# A nanobody against a haloacid dehalogenase-like hydrolase

This site on an *Actinomycetospora* haloacid dehalogenase-like hydrolase posed a problem of grip. Rich in proline, alanine, glycine and valine, it offered mostly small nonpolar surfaces and backbone groups, with few charges. All structures and binding outcomes here were predicted by a model, and none was measured in an assay.

Target sequence: MTTPPFPAVVFDLDGTLTVSGTTRPAPGVVALVEALHARGVDLAVATSASTAVARRVLDDLGVRGCFASVAGRGIDGRYDGKDAVVGEALLGLGVTEAAPGTPMLGDGPGDMAAAVARGLVPVGVGWGGASEEALRAAGAVVVLRRPDELWSLGAS

Starting nanobody: QVQLVESGGGSVQAGGSLRLSCAASGNISDLSQIGWFRQGPGKEREGVASITISDDIKYYTDSVKGRFTISQDNAKNTIYLQMNSLKPEDTAMYFCAGRTWERLKNGLLLAEFYWGRGTQVTVSS

Modelled complex:
């Protein structure tokens, strides 16, 4: 892979990588994550769950090794909001600012707002809980119906 | 660069109305979408409403649908947020945000965001 289709991708966990409230993979997300990783894309999780829980969930999905950064609530329960956790995720990728064209995928309006605040491309996922209208009001540029639709936003 | 300046904030009693304005200046020909975000006390910043400049398509978060109306006046390069039936939970700093995006020849979607400084809205019970 000499030119990855995205500089990086940041994912929310619950309702995005997983079926909301479970550790089961959302349909198609494991294949997407594996394909992105195989193409040299740096991957991160930004979640309101604890970092330990997030790592275990990624292990259960079989994709922990695809992620260079996993950011969640601290051991002491500290959570300064999605914006802060996205910043931590980016630091885990070795950057203070997202490279242009880096999407953040999330199922909630909070994910879209955090992406906007941090200069990521806000990409809503329609298989989660929030309505498309709410996601777009929060800044989504597109709302995906299936994970594989992400490829339409990337470099070819 | 794009500059965004909000106005129209203030204090009002529950059930009242306010109209926010966001005036855009600078390299505004590249704006594709503009909207409102808000941040209440102790809360995360959230999207409220947005409008596509060329198509006039409007989006609202669920908590404001039916009460708030976003609109644009292209002659003045200004967007408005008409806020009716205000509730104490609408109390927040309201920010105007403008968005540009373009698709590069290689297919990659780029996005850039510009923010105003905010205008305070306070709704008393």
């Amino acid at each position: 892979m000499t030119t990855p289709p995205f500089p990086a991708v940041v994912f929310d966990l619950d309702g995005t990588l997983t079926v909301s409230g479970t550790t089961r993979p959302a349909p198609g997300v494991v294949a997407l994550v594996e394909a992105l990783h195989a193409r040299g894309v740096d991957l991160a999780v930004a979640t309101s769950a604890s970092t330990a829980v997030a790592r275990r969930v990624l292990d259960d999905l079989g994709v922990r090794g695809c992620f260079a950064s996993v950011a969640g609530r601290g051991i002491d329960g500290r959570y300064d909001g999605k914006d802060a956790v996205v910043g931590e995720a980016l630091l885990g990728l070795g950057v203070t600012e997202a490279a242009p064209g880096t999407p953040m995928l999330g199922d909630g309006p909070g994910d879209m707002a955090a992406a906007v605040a941090r200069g990521l491309v806000p990409v809503g996922v329609g298989w989660g809980g929030a309505s498309e209208e709410a996601l777009r009001a929060a800044g989504a540029v597109v709302v995906l119906r299936r994970p594989d639709e992400l490829w339409s936003l990337g470099a070819s | 660069q794009v500059q965004l300046v909000e106005s129209g904030g203030g204090s009002v009693q529950a059930g009242g109305s306010l109209r926010l304005s966001c005036a855009a200046s600078g390299n505004i020909s590249d704006l594709s979408q503009i909207g409102w975000f808000r941040q209440g006390p102790g809360k995360e910043r959230e999207g409220v409403a947005s409008i596509t400049i060329s198509d006039d398509i409007k989006y609202y978060t669920d908590s404001v649908k039916g009460r708030f109306t976003i609109s644009q006046d292209n002659a003045k390069n200004t967007i408005y947020l008409q806020m009716n039936s205000l509730k104490p939970e609408d109390t927040a700093m309201y920010f105007c945000a403008g968005r540009t995006w373009e698709r590069l020849k290689n297919g990659l979607l780029l996005a850039e965001f510009y923010w105003g400084r905010g205008t305070q809205v306070t709704v008393s019970s």

Residues are numbered sequentially along each chain, without an antibody numbering scheme. Each candidate carried swaps in the nanobody and was compared with the baseline, the best design up to that point.

## CDR3 and the target's chain ends

The first candidate was Thr52Arg/Leu108Gln. Thr52 in CDR2 had no steady contact, while Leu108 in CDR3 lay against the target's Phe6, Gly101, Gly154 and Ala155. Predicted binding was greatly reduced, and no reliable pose emerged. A polar amide may have suited that nonpolar patch poorly, though the arginine could also have been responsible.

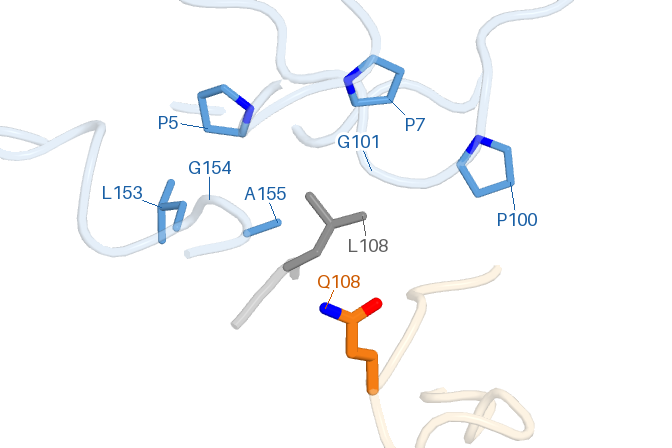
Leu108Gln laid onto the earlier pose near target Pro5, Pro7 and Ala155, with the old side chain gray, the new one orange and target residues blue. These views use one predicted model apiece and draw its polar contacts as dashes; the text follows the consensus of the predictions, so the two can differ.

Leu108Tyr replaced the same leucine on its own. Predicted affinity increased sharply, and this became the baseline. The tyrosine packed against the target's Thr3, Pro5, Phe6, Pro7 and Ala155 and hydrogen-bonded to the Pro4 backbone. Aromatic rings stack well on prolines, which probably helped. Elsewhere, nanobody Arg99 reached target Val141 and Arg103 bonded to the Gly154 backbone, while Asn106 lost its hold on target Ala155 and Ser156.

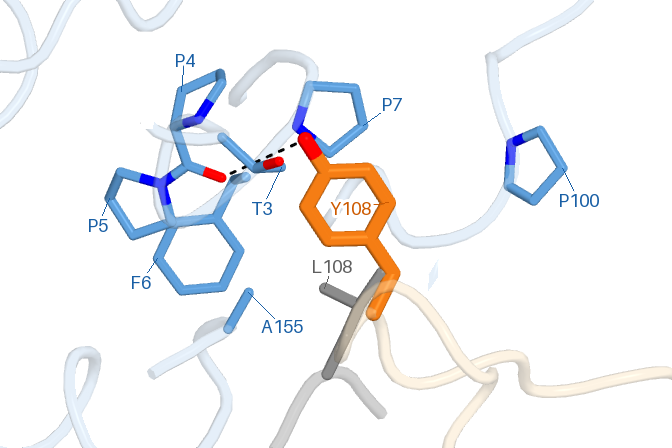
Leu108Tyr beside target residues Thr3 to Pro7.

Leu109Phe enlarged a residue that only grazed the target's Gly101, Val121 and Leu153. The candidate was less likely to bind, by the model. Phe109 packed on Leu153 and made a backbone hydrogen bond with Gly101, and nanobody Trp101 reached target Val121, so the added contacts did not explain the decline.

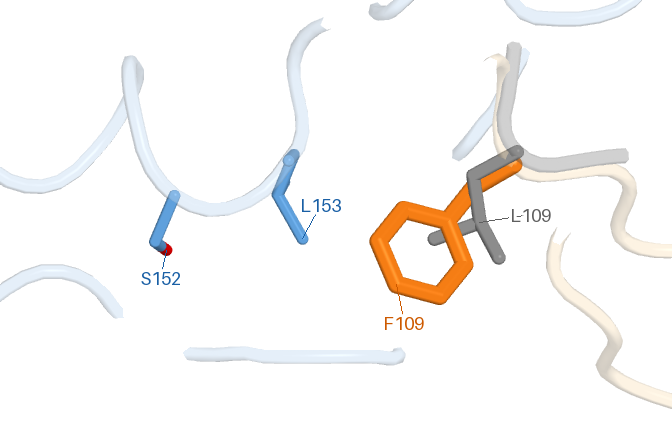
Leu109Phe near target Ser152 and Leu153.

Tyr108Ile exchanged the ring lying along the target's Thr3 to Pro7 for a branched aliphatic group. Predicted affinity fell steeply, leaving no trustworthy pose. Isoleucine lacks both the flat face and the hydroxyl, so hydrophobicity alone seemed insufficient here.

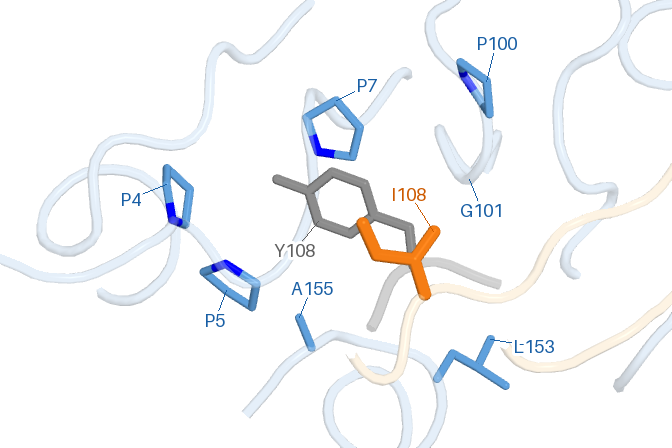
Tyr108Ile near target Pro4, Pro5 and Pro7.

Arg103Tyr replaced the arginine bonded to the target's Gly154 backbone. By the model, binding became far less likely, and the complex could not be placed with confidence. A rigid phenol may have been unable to reach backbone carbonyls as the flexible guanidinium side chain could.

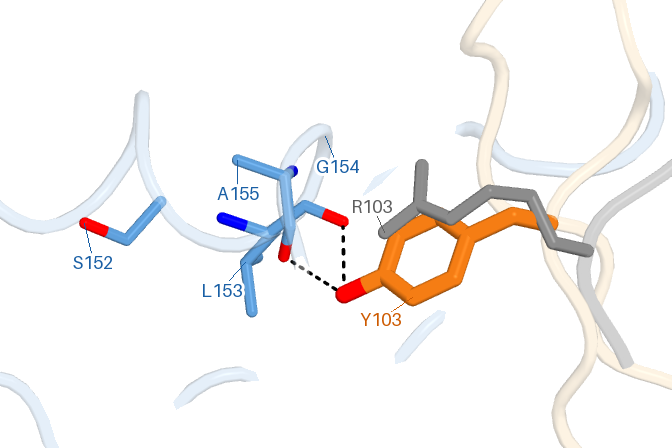
Arg103Tyr beside target residues Ser152 to Ala155.

## Along CDR3 and across to CDR2

In Gly107Phe/Phe113Met, the glycine had brushed the target's Gly154 and Ala155, and the phenylalanine had covered Val116 and Pro122. Predicted binding was much reduced, with no dependable pose. Crowding at 107 and loss of the ring at 113 were both plausible causes.

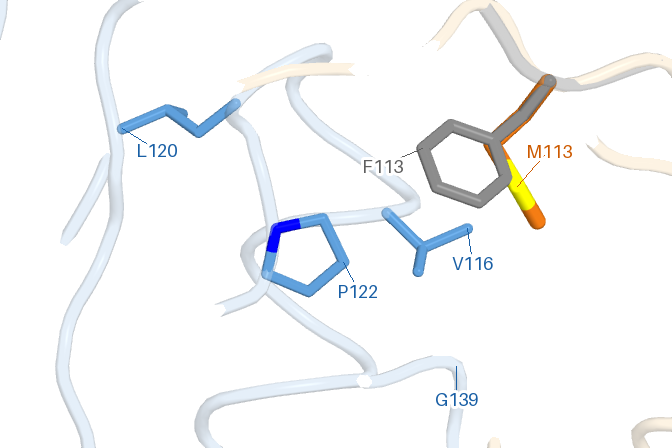
Phe113Met laid onto the earlier pose near target Val116 and Pro122.

Gly107Lys/Leu110Gln changed that glycine along with the leucine resting on the target's Pro100. A large decrease in predicted affinity followed, and the pose was uncertain. The loop may have needed glycine's flexibility, but the glutamine's share could not be separated.

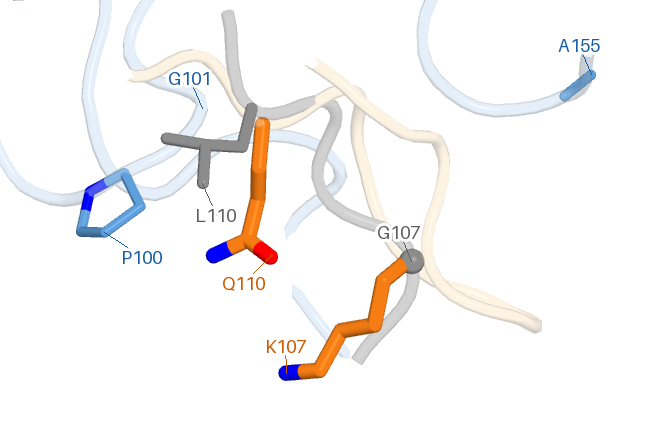
Leu110Gln and Gly107Lys near target Pro100, Gly101 and Ala155.

Tyr108Phe/Phe113Trp removed the hydroxyl from the ring by the target's Pro4 and enlarged the ring over Val116 and Pro122. The model rated this candidate far less likely to bind and settled on no pose. Either a lost hydrogen bond or an oversized indole could have accounted for it.

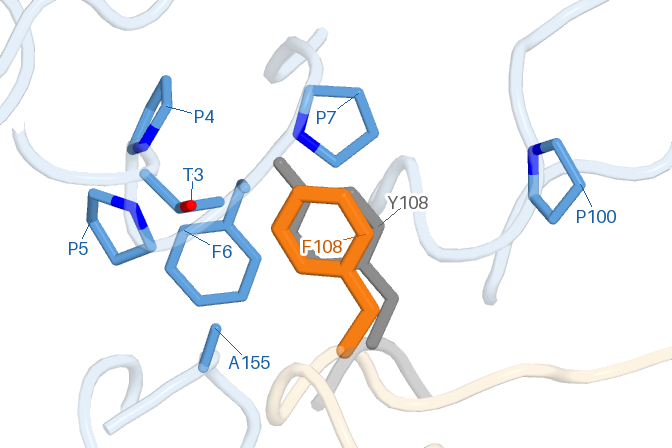
Tyr108Phe beside target residues Thr3 to Pro7.

Tyr59Trp/Phe113Tyr altered the CDR2 tyrosine lying on the target's Glu133, Arg136 and Ala137, together with the ring on Val116 and Pro122. Predicted binding dropped heavily, without a credible pose. Tryptophan might have fitted poorly against that helix, although the pair left the cause open.

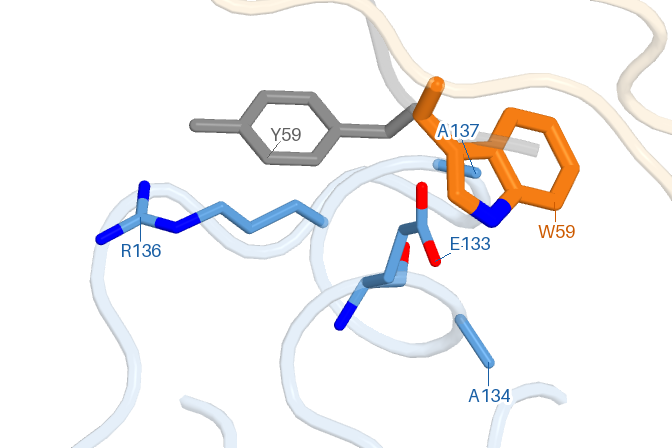
Tyr59Trp near target Glu133, Arg136 and Ala137.

Gly107Glu/Tyr108Phe changed the glycine near the target's Gly154 and Ala155 and the tyrosine bonded to Pro4. Predicted affinity decreased greatly, and the model found no convincing arrangement. Every candidate lacking Gly107 or carrying Phe108 had fared badly, but neither change was tested alone.

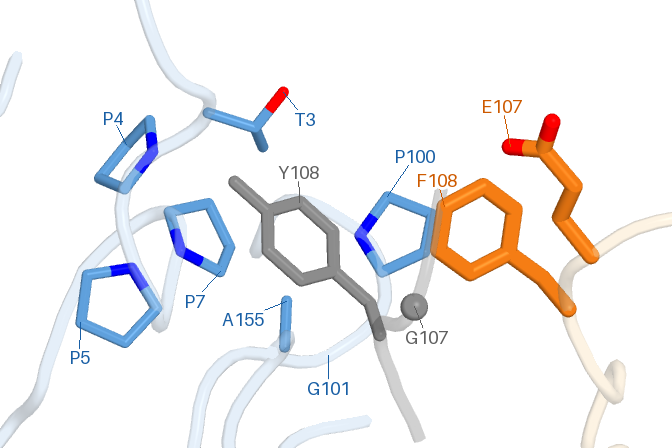
Tyr108Phe and Gly107Glu laid onto the earlier pose near target Pro4, Pro5 and Ala155.

## CDR2 and the helix bearing Arg136

Thr52Glu/Asp56Gly swapped two CDR2 residues with no steady target contact. Predicted binding improved, and both swaps entered the baseline. Glu52 just reached the target's Arg136, while Gly56 made no lasting contact. Charge attraction would fit this result and the earlier one with arginine at 52, but no salt bridge appeared, and the glycine might instead have relaxed the loop.

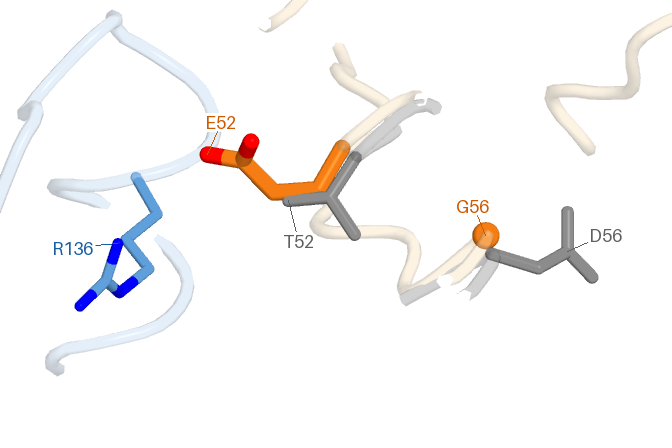
Thr52Glu and Asp56Gly with target Arg136.

Tyr59Met/Leu110Phe replaced the tyrosine on the target's Glu133, Arg136 and Ala137 and the leucine on Pro100. This candidate was less likely to bind, by the model. Both new side chains kept those partners, but nanobody Ser50 lost its hydrogen bond to the Arg136 backbone. That loss may have contributed, though it could not be assigned to either swap.

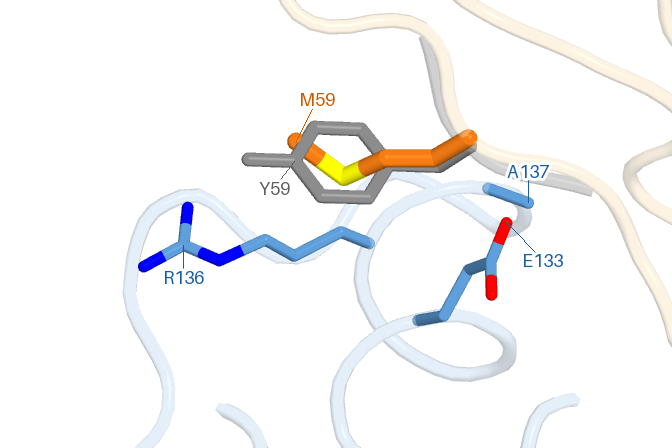
Tyr59Met against target Glu133, Arg136 and Ala137.

## CDR3 over Pro100, Pro122 and Val141

Leu110Lys/Phe113Tyr added polar ends to the residues on the target's Pro100 and on Val116 and Pro122. Predicted affinity increased, making this the baseline. The contacts were unchanged and did not explain the gain, though each side chain could plausibly pack with its carbons while facing water with its tip. Since Tyr113 was tolerated here, suspicion for the Tyr59Trp/Phe113Tyr result shifted toward the tryptophan.

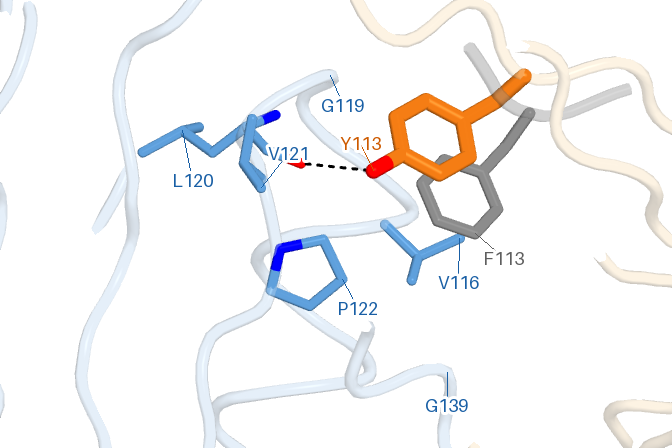
Phe113Tyr near target Val116 and Pro122.

Lys110Ile put a β-branched side chain in place of the lysine on the target's Pro100. Predicted binding was severely reduced, with no reliable pose. Leucine had been accommodated, so branching close to the backbone seemed a likelier problem than hydrophobicity.

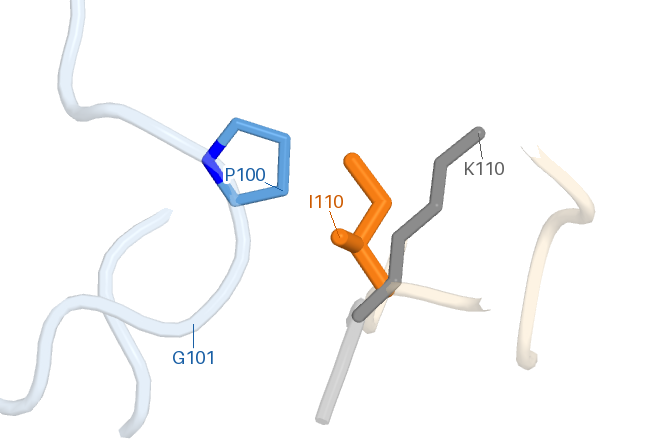
Lys110Ile laid onto the earlier pose near target Pro100 and Gly101.

Thr100Asp/Arg103Tyr changed a threonine without steady contact and the arginine, which by now bonded to the target's Leu153 backbone. The model judged binding far less likely and gave no clear pose. This matched Arg103Tyr alone, leaving the aspartate's effect unknown.

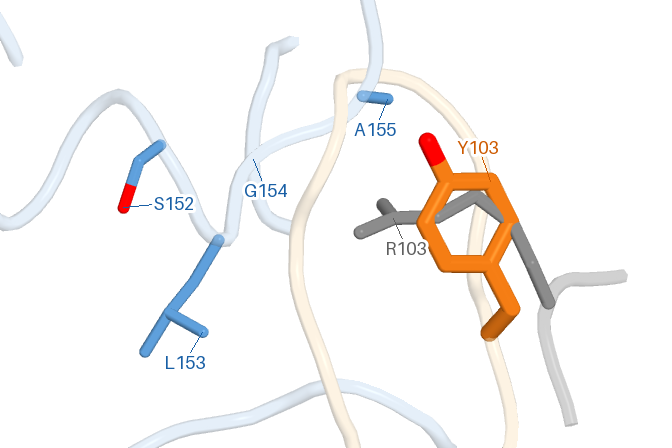
Arg103Tyr laid onto the earlier pose beside target Leu153 and Gly154.

In Arg99Val/Tyr113Arg, the original arginine had bonded to the target's Gly139 backbone and packed on Val141, while the tyrosine had covered Val116 and Pro122. Predicted affinity decreased. Val99 made no steady contact, Arg113 kept only Val116, and nanobody Phe37 lost target Ala113. A new bond from nanobody Gln33 to the target's Ala140 backbone apparently did not make up for these losses.

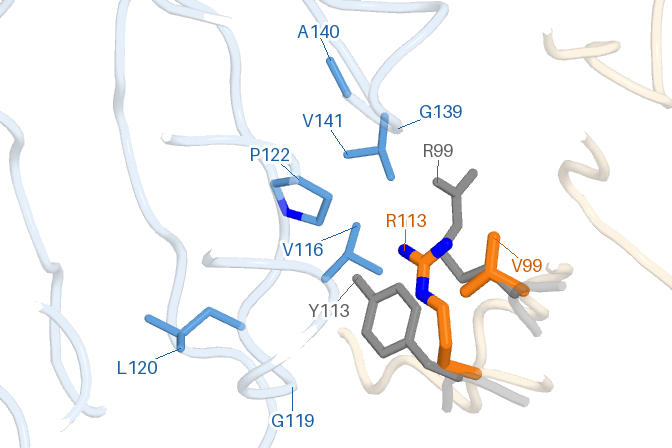
Tyr113Arg and Arg99Val near target Val116, Pro122, Gly139 and Val141.

## What this target wants

The best design carried Thr52Glu/Asp56Gly/Leu108Tyr/Leu110Lys/Phe113Tyr. It was far more likely to bind than the start, by the model, and its interface was confidently predicted.

Final nanobody: QVQLVESGGGSVQAGGSLRLSCAASGNISDLSQIGWFRQGPGKEREGVASIEISDGIKYYTDSVKGRFTISQDNAKNTIYLQMNSLKPEDTAMYFCAGRTWERLKNGYLKAEYYWGRGTQVTVSS

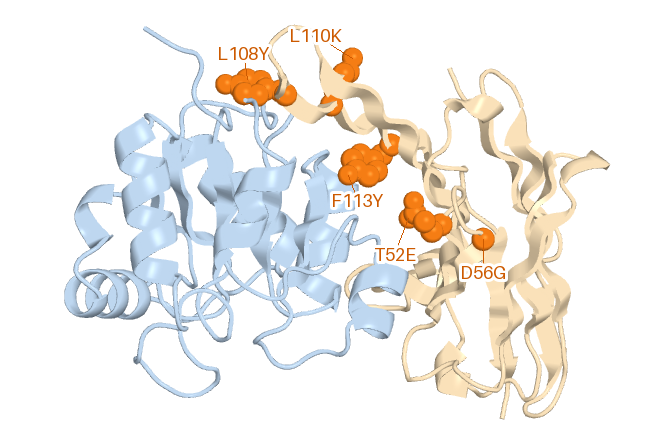
The final complex, with the target pale blue, the nanobody pale orange and side chains differing from the start as orange spheres.

The predictions most clearly favored tyrosine at nanobody position 108, covering the target's N-terminal prolines and bonding to its backbone. They also favored arginine at 103 and, less certainly, at 99 for backbone hydrogen bonds, along with Tyr59 on the Arg136 helix. Lys110 on target Pro100 with Tyr113 on Val116 and Pro122 was favored as a pair, as was Glu52 with Gly56.

Other supporting contacts went untested. Nanobody Phe37 and Trp115 packed on target Val116, Trp101 covered Val121 and Val141, and Lys65 formed a salt bridge with Glu133.

The predictions argued against isoleucine at nanobody 108 or 110, tyrosine at 103 and phenylalanine at 109. On the weaker evidence of paired swaps, they also discouraged replacing Gly107 or Tyr59, removing the Tyr108 hydroxyl, or putting methionine, tryptophan or arginine at 113.